# Mutational analysis of a nanobody designed against a SnoaL-like protein

The target is a bacterial SnoaL-like domain-containing protein.

Target sequence: MADVILSIPDARRIAEDWVAAWNTRDLERILSHYAEDVVFFSPSVVTRYGEPTGVLRGKHALREHFRQGLETFGANVRFTILDVLSGVNGYTVYYSRENGAAVVDTVVVDALGKGVQVHAHYRAA

Starting nanobody, numbered sequentially along the chain: DVQLVESGGGVVQPGGSLRLSCVASGYTFSEYLHGWYRQAPGKEREKVAHIYVNGKTDYADSAKGRFTISRDESKNTVYLQMNSLRPEDTAAYYCRAVHWTGLYDYWGQGTLVTVSS

Predicted structure:
Amino acid sequence: MADVILSIPDARRIAEDWVAAWNTRDLERILSHYAEDVVFFSPSVVTRYGEPTGVLRGKHALREHFRQGLETFGANVRFTILDVLSGVNGYTVYYSRENGAAVVDTVVVDALGKGVQVHAHYRAA
Amino acid sequence: DVQLVESGGGVVQPGGSLRLSCVASGYTFSEYLHGWYRQAPGKEREKVAHIYVNGKTDYADSAKGRFTISRDESKNTVYLQMNSLRPEDTAAYYCRAVHWTGLYDYWGQGTLVTVSS
Repeated sequence: MADVILSIPDARRIAEDWVAAWNTRDLERILSHYAEDVVFFSPSVVTRYGEPTGVLRGKHALREHFRQGLETFGANVRFTILDVLSGVNGYTVYYSRENGAAVVDTVVVDALGKGVQVHAHYRAA
Repeated sequence: DVQLVESGGGVVQPGGSLRLSCVASGYTFSEYLHGWYRQAPGKEREKVAHIYVNGKTDYADSAKGRFTISRDESKNTVYLQMNSLRPEDTAAYYCRAVHWTGLYDYWGQGTLVTVSS
């Protein structure tokens, strides 16, 4: 039986690679953290696409979402980890953006550590 | 020092056309969705049209087929082309900008549109 509690070192390793992928603007490395059937919840889905549920389904939709995010922010992307929390089949990464805003992504992972459900929450700078 | 400045309102006869403009400053234009809202006397403010960060548009049912929202990023300007105007379109029209995170939400001062014979 796989351990359902993600260890703090494992959660931190995943989060650090994910942040490094964003900070190098490596779209495919970013996407490697997500399952093919990922479900992604974010206010940006409402404001970027006009999707009133705030939900994207599937890695293909998420790829386009992140591609547009990289286009919008350009070379200014800079994520800094503030904390990483672990839970049952998941983790939370608390990080700051280049503009001082803070974000919490709560992630449910599959057996390979890939995100299957993600909830993004924002605090203003 | 965020500003949204509307212009182009006025008095027109039924069936006429107007083009509203909203010039934005003080923020990165491409990071925001933009919209037009209106408020008629005695009514609540209502959405007319949105243009989202990705360029997709949507419209209230009352505006579909008659109004067109567009933007020019090089001029930091959002437009509302209003055709086939009706007396019920009489309202103050407001420009709105919402950051892609949803956390910043700005309104212009409004421009008055009056449709009467």

All structures and outcomes below are computed rather than measured, and real binding may differ.

## 1. Val53Ile

Val53, in the nanobody's CDR2, forms a main-chain hydrogen bond with target Thr47 and lies against target Thr47 and Arg48. With isoleucine here, computed binding goes up sharply, and this design becomes the parent sequence.

Ile53 keeps the same contacts, while binder Asn54 loses its side-chain hydrogen bond to the backbone of target Arg48. No new partner explains the gain, but the extra carbon may let a still β-branched side chain fit the target helix more closely.

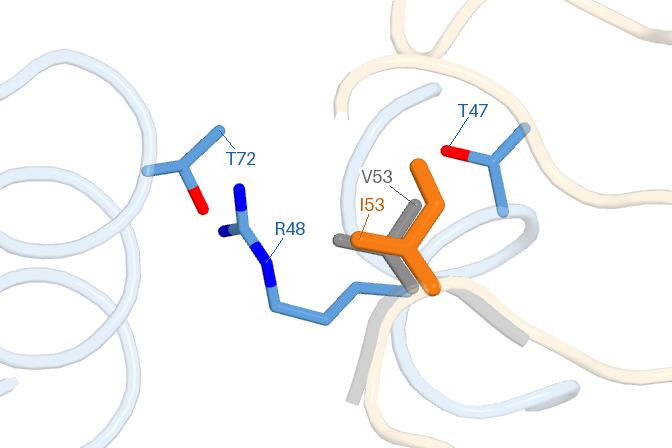
Val53Ile beside target Thr47, Arg48 and Thr72, with the old side chain gray, the new one orange and the target residues blue. Here and below, any dashes link polar atoms that lie close in one sampled model; the description keeps to bonds found in a majority of the models.

## 2. Ser30Arg + Trp100Tyr

Ser30 in CDR1 only grazes target Thr72. Trp100 in CDR3 rests among target Ser44, Phe73, Arg97 and Tyr122, with its backbone hydrogen-bonded to Thr47. The design comes out ahead in the prediction, and both mutations are carried forward.

Arg30 forms a hydrogen bond to the backbone of target Thr72. Tyr100 retains the Thr47 bond and the contacts with Phe73 and Tyr122, and adds a hydrogen bond to target Arg97 and a main-chain bond with Ser44. The new polar contacts probably help, although neither mutation can be credited alone.

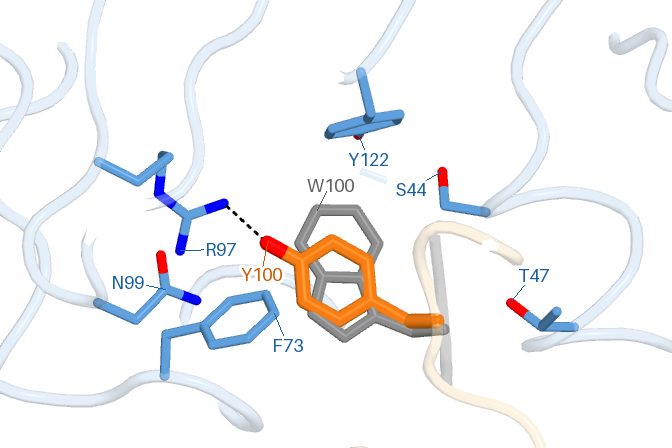
Trp100Tyr among target Ser44, Thr47, Phe73, Arg97, Asn99 and Tyr122.

## 3. Leu33Pro + Leu103Ile

Leu33 in CDR1 touches target Thr47, and Leu103 in CDR3 lies along target Tyr122, Arg123 and Ala124. The mutant is predicted to bind much more weakly, so the parent sequence stands.

Both new residues keep these partners, but binder Tyr104 loses a hydrogen bond to the backbone of target Ala125. Proline, which restricts the main chain and lacks an amide hydrogen, may distort the end of CDR1. Isoleucine's branching could also shift CDR3.

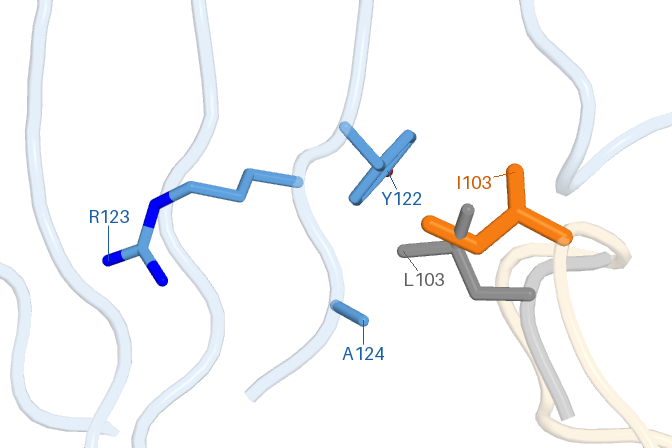
Leu103Ile beside target Tyr122, Arg123 and Ala124.

## 4. Tyr52Gln + Tyr100Trp

Tyr52 in CDR2 covers target Thr47, Tyr49 and Gly50, while binder Tyr100 meets target Phe73 and Tyr122 and bonds to Arg97. Computed binding goes down steeply, and neither mutation is kept.

The nanobody can no longer be placed reliably, so its new contacts are unknown. Since tryptophan occupies position 100 in the starting complex, the likelier cause is the loss of the broad ring at position 52.

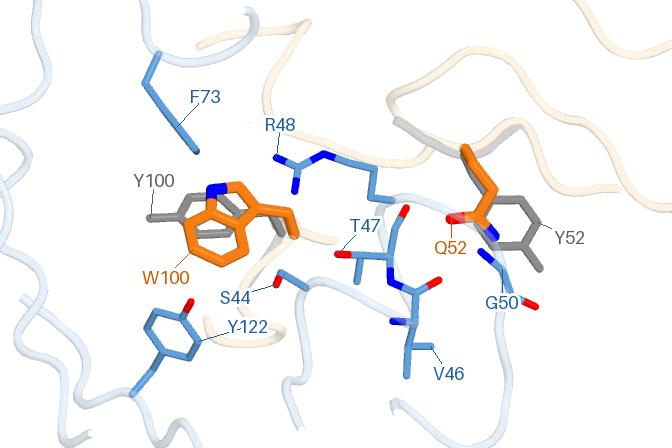
Tyr52Gln + Tyr100Trp laid onto the parent's pose, near target Ser44, Thr47, Gly50, Phe73 and Tyr122.

## 5. Tyr100Trp + Leu103Thr

The same reversion of Tyr100, the partner of target Arg97, now accompanies a mutation of Leu103, which contacts target residues 122 to 124. The design is about level with the parent sequence in the prediction and does not replace it.

Trp100 touches target Ser44, Phe73 and Tyr122 and keeps the Thr47 bond but not the Arg97 bond. Thr103 retains leucine's partners, while binder Glu31 loses contact with target Phe73. Unless the mutations offset each other, both appear tolerated, which points further to Tyr52Gln as the harmful mutation in design 4.

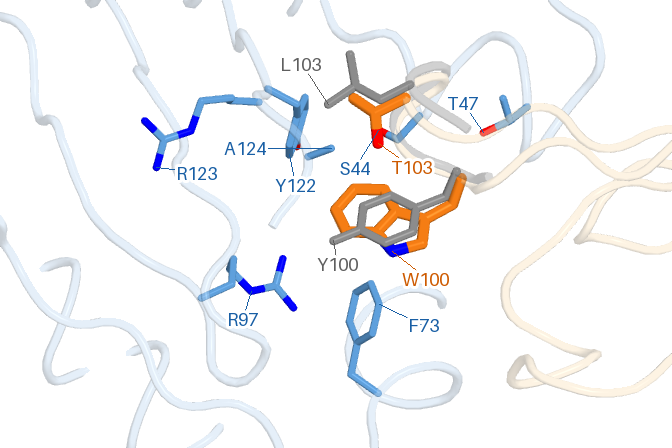
Tyr100Trp + Leu103Thr with target Ser44, Phe73, Arg97 and Tyr122 to Ala124.

## 6. Ile53Asn + Leu103Gln

Binder Ile53 sits against target Thr47 and Arg48, and binder Leu103 against target Tyr122 to Ala124. Replacing both with amides is far inferior by the score, and the parent sequence is retained.

No dependable binding arrangement emerges. Amides are costly to remove from water unless they find hydrogen-bond partners, so they may suit these packing sites poorly. The share of each mutation is unresolved.

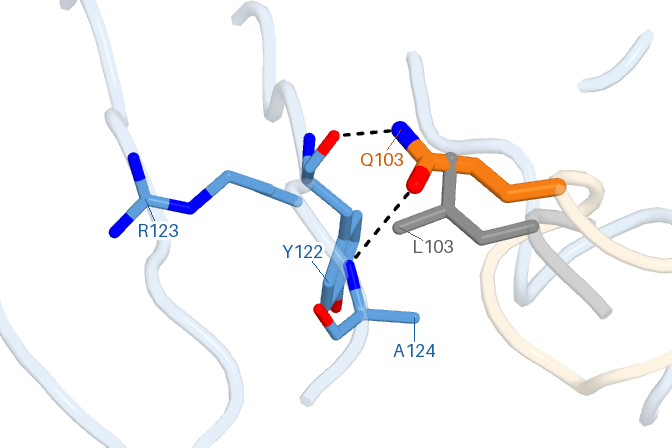
Leu103Gln near target Tyr122, Arg123 and Ala124.

## 7. His99Asp + Tyr104Lys

In CDR3, His99 makes only glancing contact with target Thr47, and Tyr104 hydrogen-bonds to the backbone of target Ala125. This design is predicted to bind more tightly and becomes the parent sequence.

Asp99 remains peripheral. Lys104 preserves the Ala125 bond and also lies against target Ala124 and Ala125. A flexible lysine may follow the target's C-terminal end better than a rigid ring does, though an effect of Asp99 on loop shape or charge cannot be excluded.

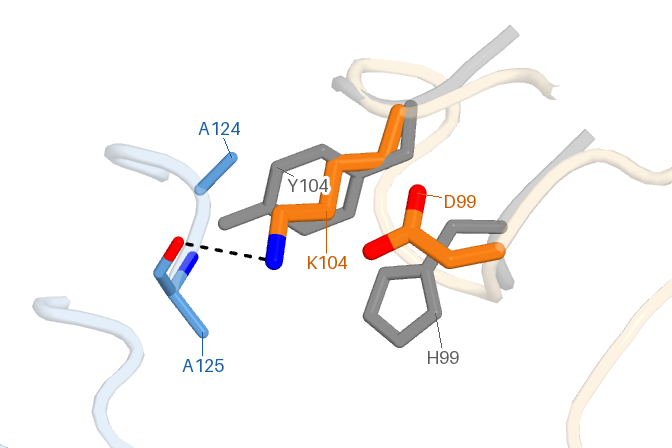
His99Asp + Tyr104Lys with target Ala124 and Ala125.

## 8. Leu103Trp

Binder Leu103 spans target Tyr122, Arg123 and Ala124, where a strand gives way to the terminal loop. With tryptophan in its place, the design comes out far behind in the prediction and is set aside.

Trp103 touches only Ala124. The indole is probably too bulky to settle along the strand as leucine does.

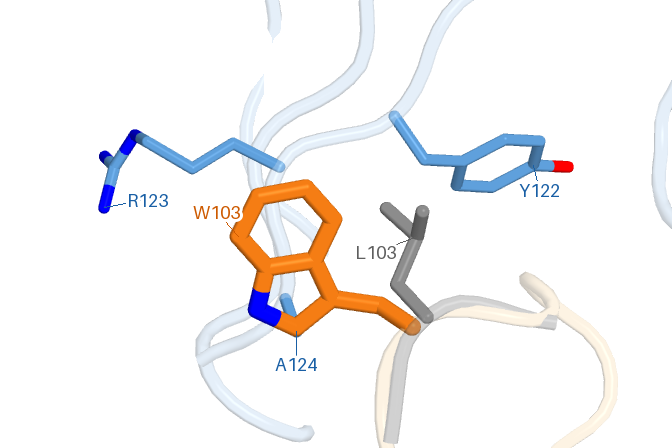
Leu103Trp beside target Tyr122, Arg123 and Ala124.

## 9. Arg30Ser + Leu103Trp

Binder Arg30 bonds to the backbone of target Thr72, and Leu103 again starts alongside target Tyr122 to Ala124. Computed binding goes down markedly, leaving the parent sequence unchanged.

Ser30 scarcely reaches Thr72. Trp103 here contacts target Tyr122 and Ala124 and hydrogen-bonds to the Tyr122 backbone, but still misses Arg123. Because Leu103Trp alone causes a large loss, this design says little about the worth of Arg30.

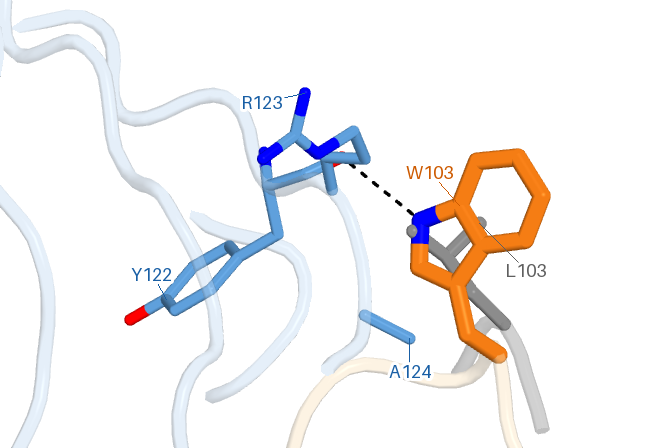
Leu103Trp in the double mutant, with target Tyr122, Arg123 and Ala124.

## 10. Glu31Arg + Leu33Lys

In CDR1, Glu31 leans on target Phe73 and Leu33 on target Thr47. The design is inferior by the score and is not carried forward.

Arg31 contacts target Thr72 and Phe73 and hydrogen-bonds to their backbones, while Lys33 still touches Thr47. These contacts do not explain the decline. Partial burial of the lysine, or positive charge gathering near binder Arg30, may outweigh the added bonds.

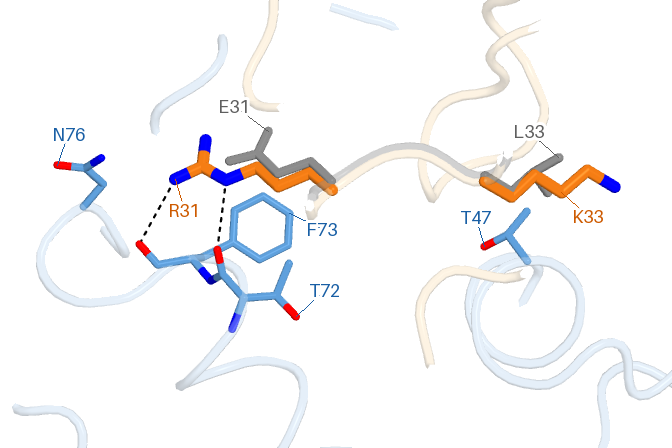
Glu31Arg + Leu33Lys near target Thr47, Thr72, Phe73 and Asn76.

## 11. Tyr100Leu

The side chain of binder Tyr100 contacts target Phe73 and Tyr122 and bonds to Arg97. The leucine mutant is predicted to bind more weakly, so tyrosine stays.

Leu100 keeps the backbone bond to target Thr47 and touches Ser44 and Phe73, but reaches neither Tyr122 nor Arg97. Binder Lys104 also loses contact with target Ala124. Hydrophobicity alone seems insufficient at a site that an aromatic ring can span.

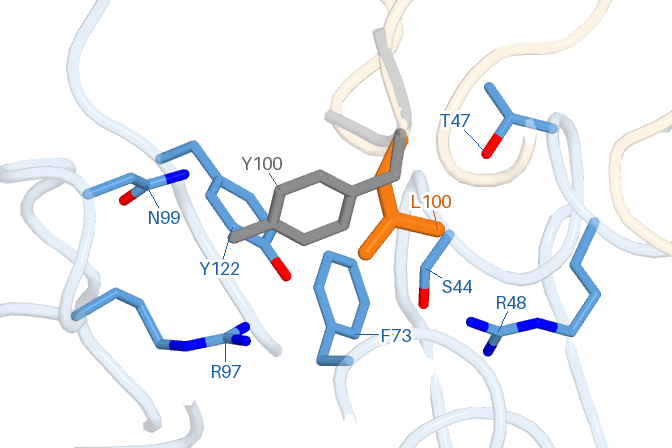
Tyr100Leu among target Ser44, Thr47, Phe73, Arg97 and Tyr122.

## 12. Tyr52Asn + Thr101Val

Binder Tyr52 lies across target Thr47, Tyr49 and Gly50, and Thr101 in CDR3 touches target Tyr122. The design falls far behind the parent sequence in the prediction and is discarded.

The modelled complex is too uncertain for contacts to be assigned. As in design 4, a smaller amide may fail to replace the flat surface of Tyr52, although losing the Thr101 hydroxyl could also matter.

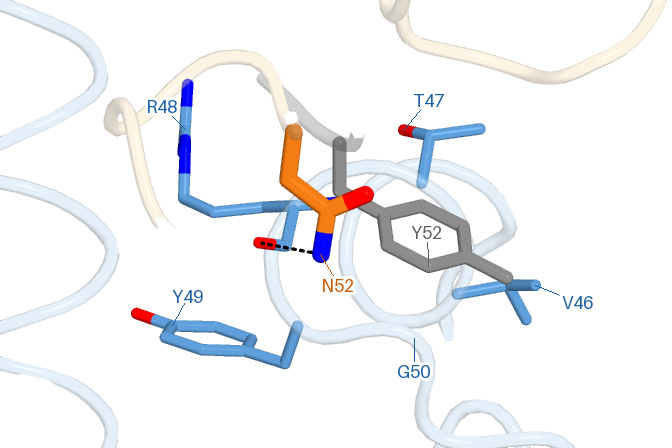
Tyr52Asn beside target Val46, Thr47, Arg48, Tyr49 and Gly50.

## 13. Glu31Tyr + Tyr100Leu

Binder Glu31 and Tyr100 both contact target Phe73, and Tyr100 also engages target Arg97 and Tyr122. Computed binding goes down, and the parent sequence remains.

Tyr31 rests on target Thr72 and Phe73, while Leu100 makes the same contacts as in design 11. An added ring in CDR1 apparently does not make up for the one removed from CDR3.

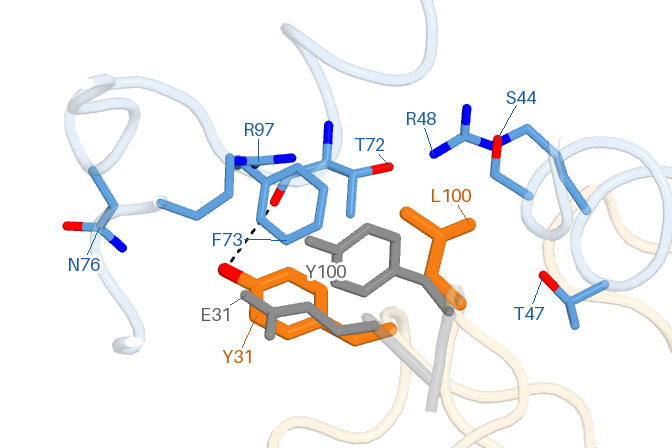
Glu31Tyr + Tyr100Leu with target Ser44, Thr47, Thr72, Phe73 and Arg97.

## 14. Ile53Tyr + Tyr100Val

Binder Ile53 and Tyr100 each bond to target Thr47 through their backbones, with Ile53 also meeting target Arg48 and Tyr100 meeting Phe73, Arg97 and Tyr122. By the score this design is greatly inferior, and it is not retained.

The prediction gives no trustworthy placement of the nanobody. Tyrosine may crowd the target helix at position 53, and valine is probably too short to bridge the site at position 100, but the two effects cannot be separated.

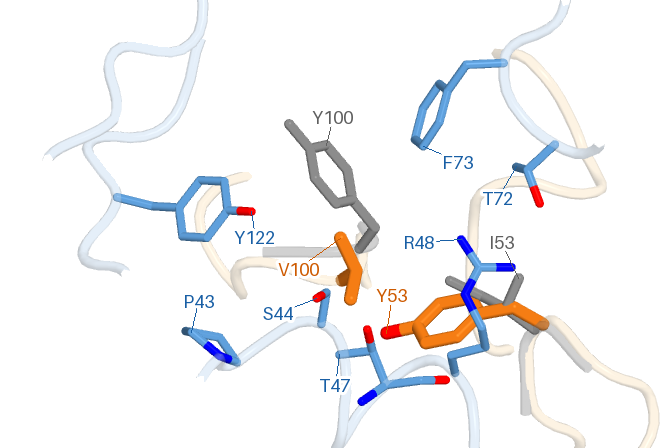
Ile53Tyr + Tyr100Val laid onto the parent's pose, near target Thr47, Arg48, Phe73 and Tyr122.

## 15. Thr101Tyr + Lys104Trp

Binder Thr101 contacts target Tyr122, and Lys104 lies along target Ala124 and Ala125, bonding to the latter's backbone. Predicted binding is much weaker, and neither mutation is adopted.

Tyr101 touches target Ala101 and Tyr122 and hydrogen-bonds to target Asn99, whereas Trp104 retains only Ala124. Binder Tyr100 exchanges its interactions with target Arg97 and Tyr122 for contact with Ser44 and a bond to Arg48. The two larger residues may therefore push CDR3 out of its favored arrangement.

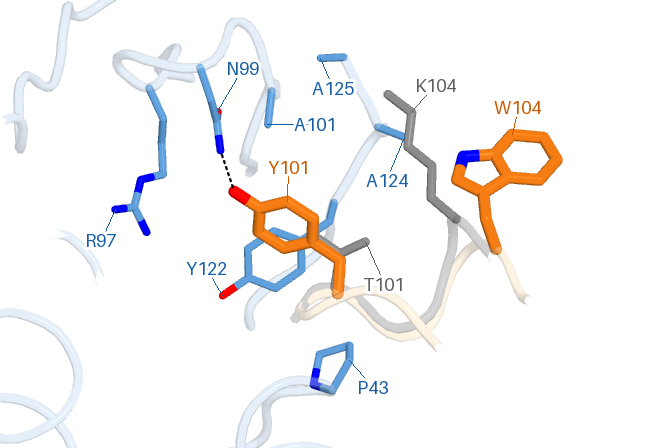
Thr101Tyr + Lys104Trp with target Arg97, Asn99, Ala101, Tyr122, Ala124 and Ala125.

## The resulting design and the target's preferences

Design 7 is the best overall. It carries Ser30Arg + Val53Ile + His99Asp + Trp100Tyr + Tyr104Lys, has a confidently modelled interface, and is predicted to bind much more tightly than the starting nanobody.

Final sequence: DVQLVESGGGVVQPGGSLRLSCVASGYTFREYLHGWYRQAPGKEREKVAHIYINGKTDYADSAKGRFTISRDESKNTVYLQMNSLRPEDTAAYYCRAVDYTGLKDYWGQGTLVTVSS

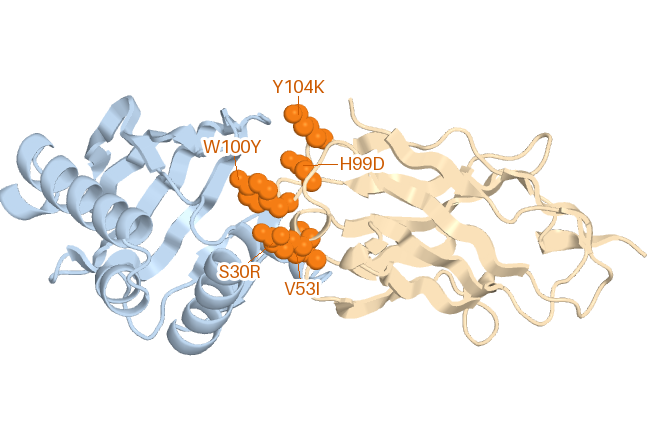
The final complex, with the target pale blue, the nanobody pale orange and the side chains that differ from the start as orange spheres.

The predictions favor a binder whose CDR2 fits closely against target Thr47 to Gly50, with main-chain hydrogen bonds from binder positions 53 and 54. Isoleucine at 53 is the only gain traced to a single mutation. Tyrosine at 52 also appears important, although that evidence comes from double mutants.

In CDR3, the predictions favor an aromatic residue at 100 that bridges target Phii73 and Tyr122, with tyrosine also bonding to Arg97. Position 103 suits a moderately sized side chain such as leucine, and threonine appears tolerated. Arg30 and Lys104 of the binder reach the target backbone with long, flexible side chains, though each is supported only as part of a pair.

The clearest substitutions to avoid are tryptophan at 103 and leucine at 100. Paired mutations also argue against amides at 52 or 53, tyrosine at 53, proline or lysine at 33, and large rings at both 101 and 104. Across these positions, the predictions favor preserving a close fit over adding hydrogen bonds or bulk.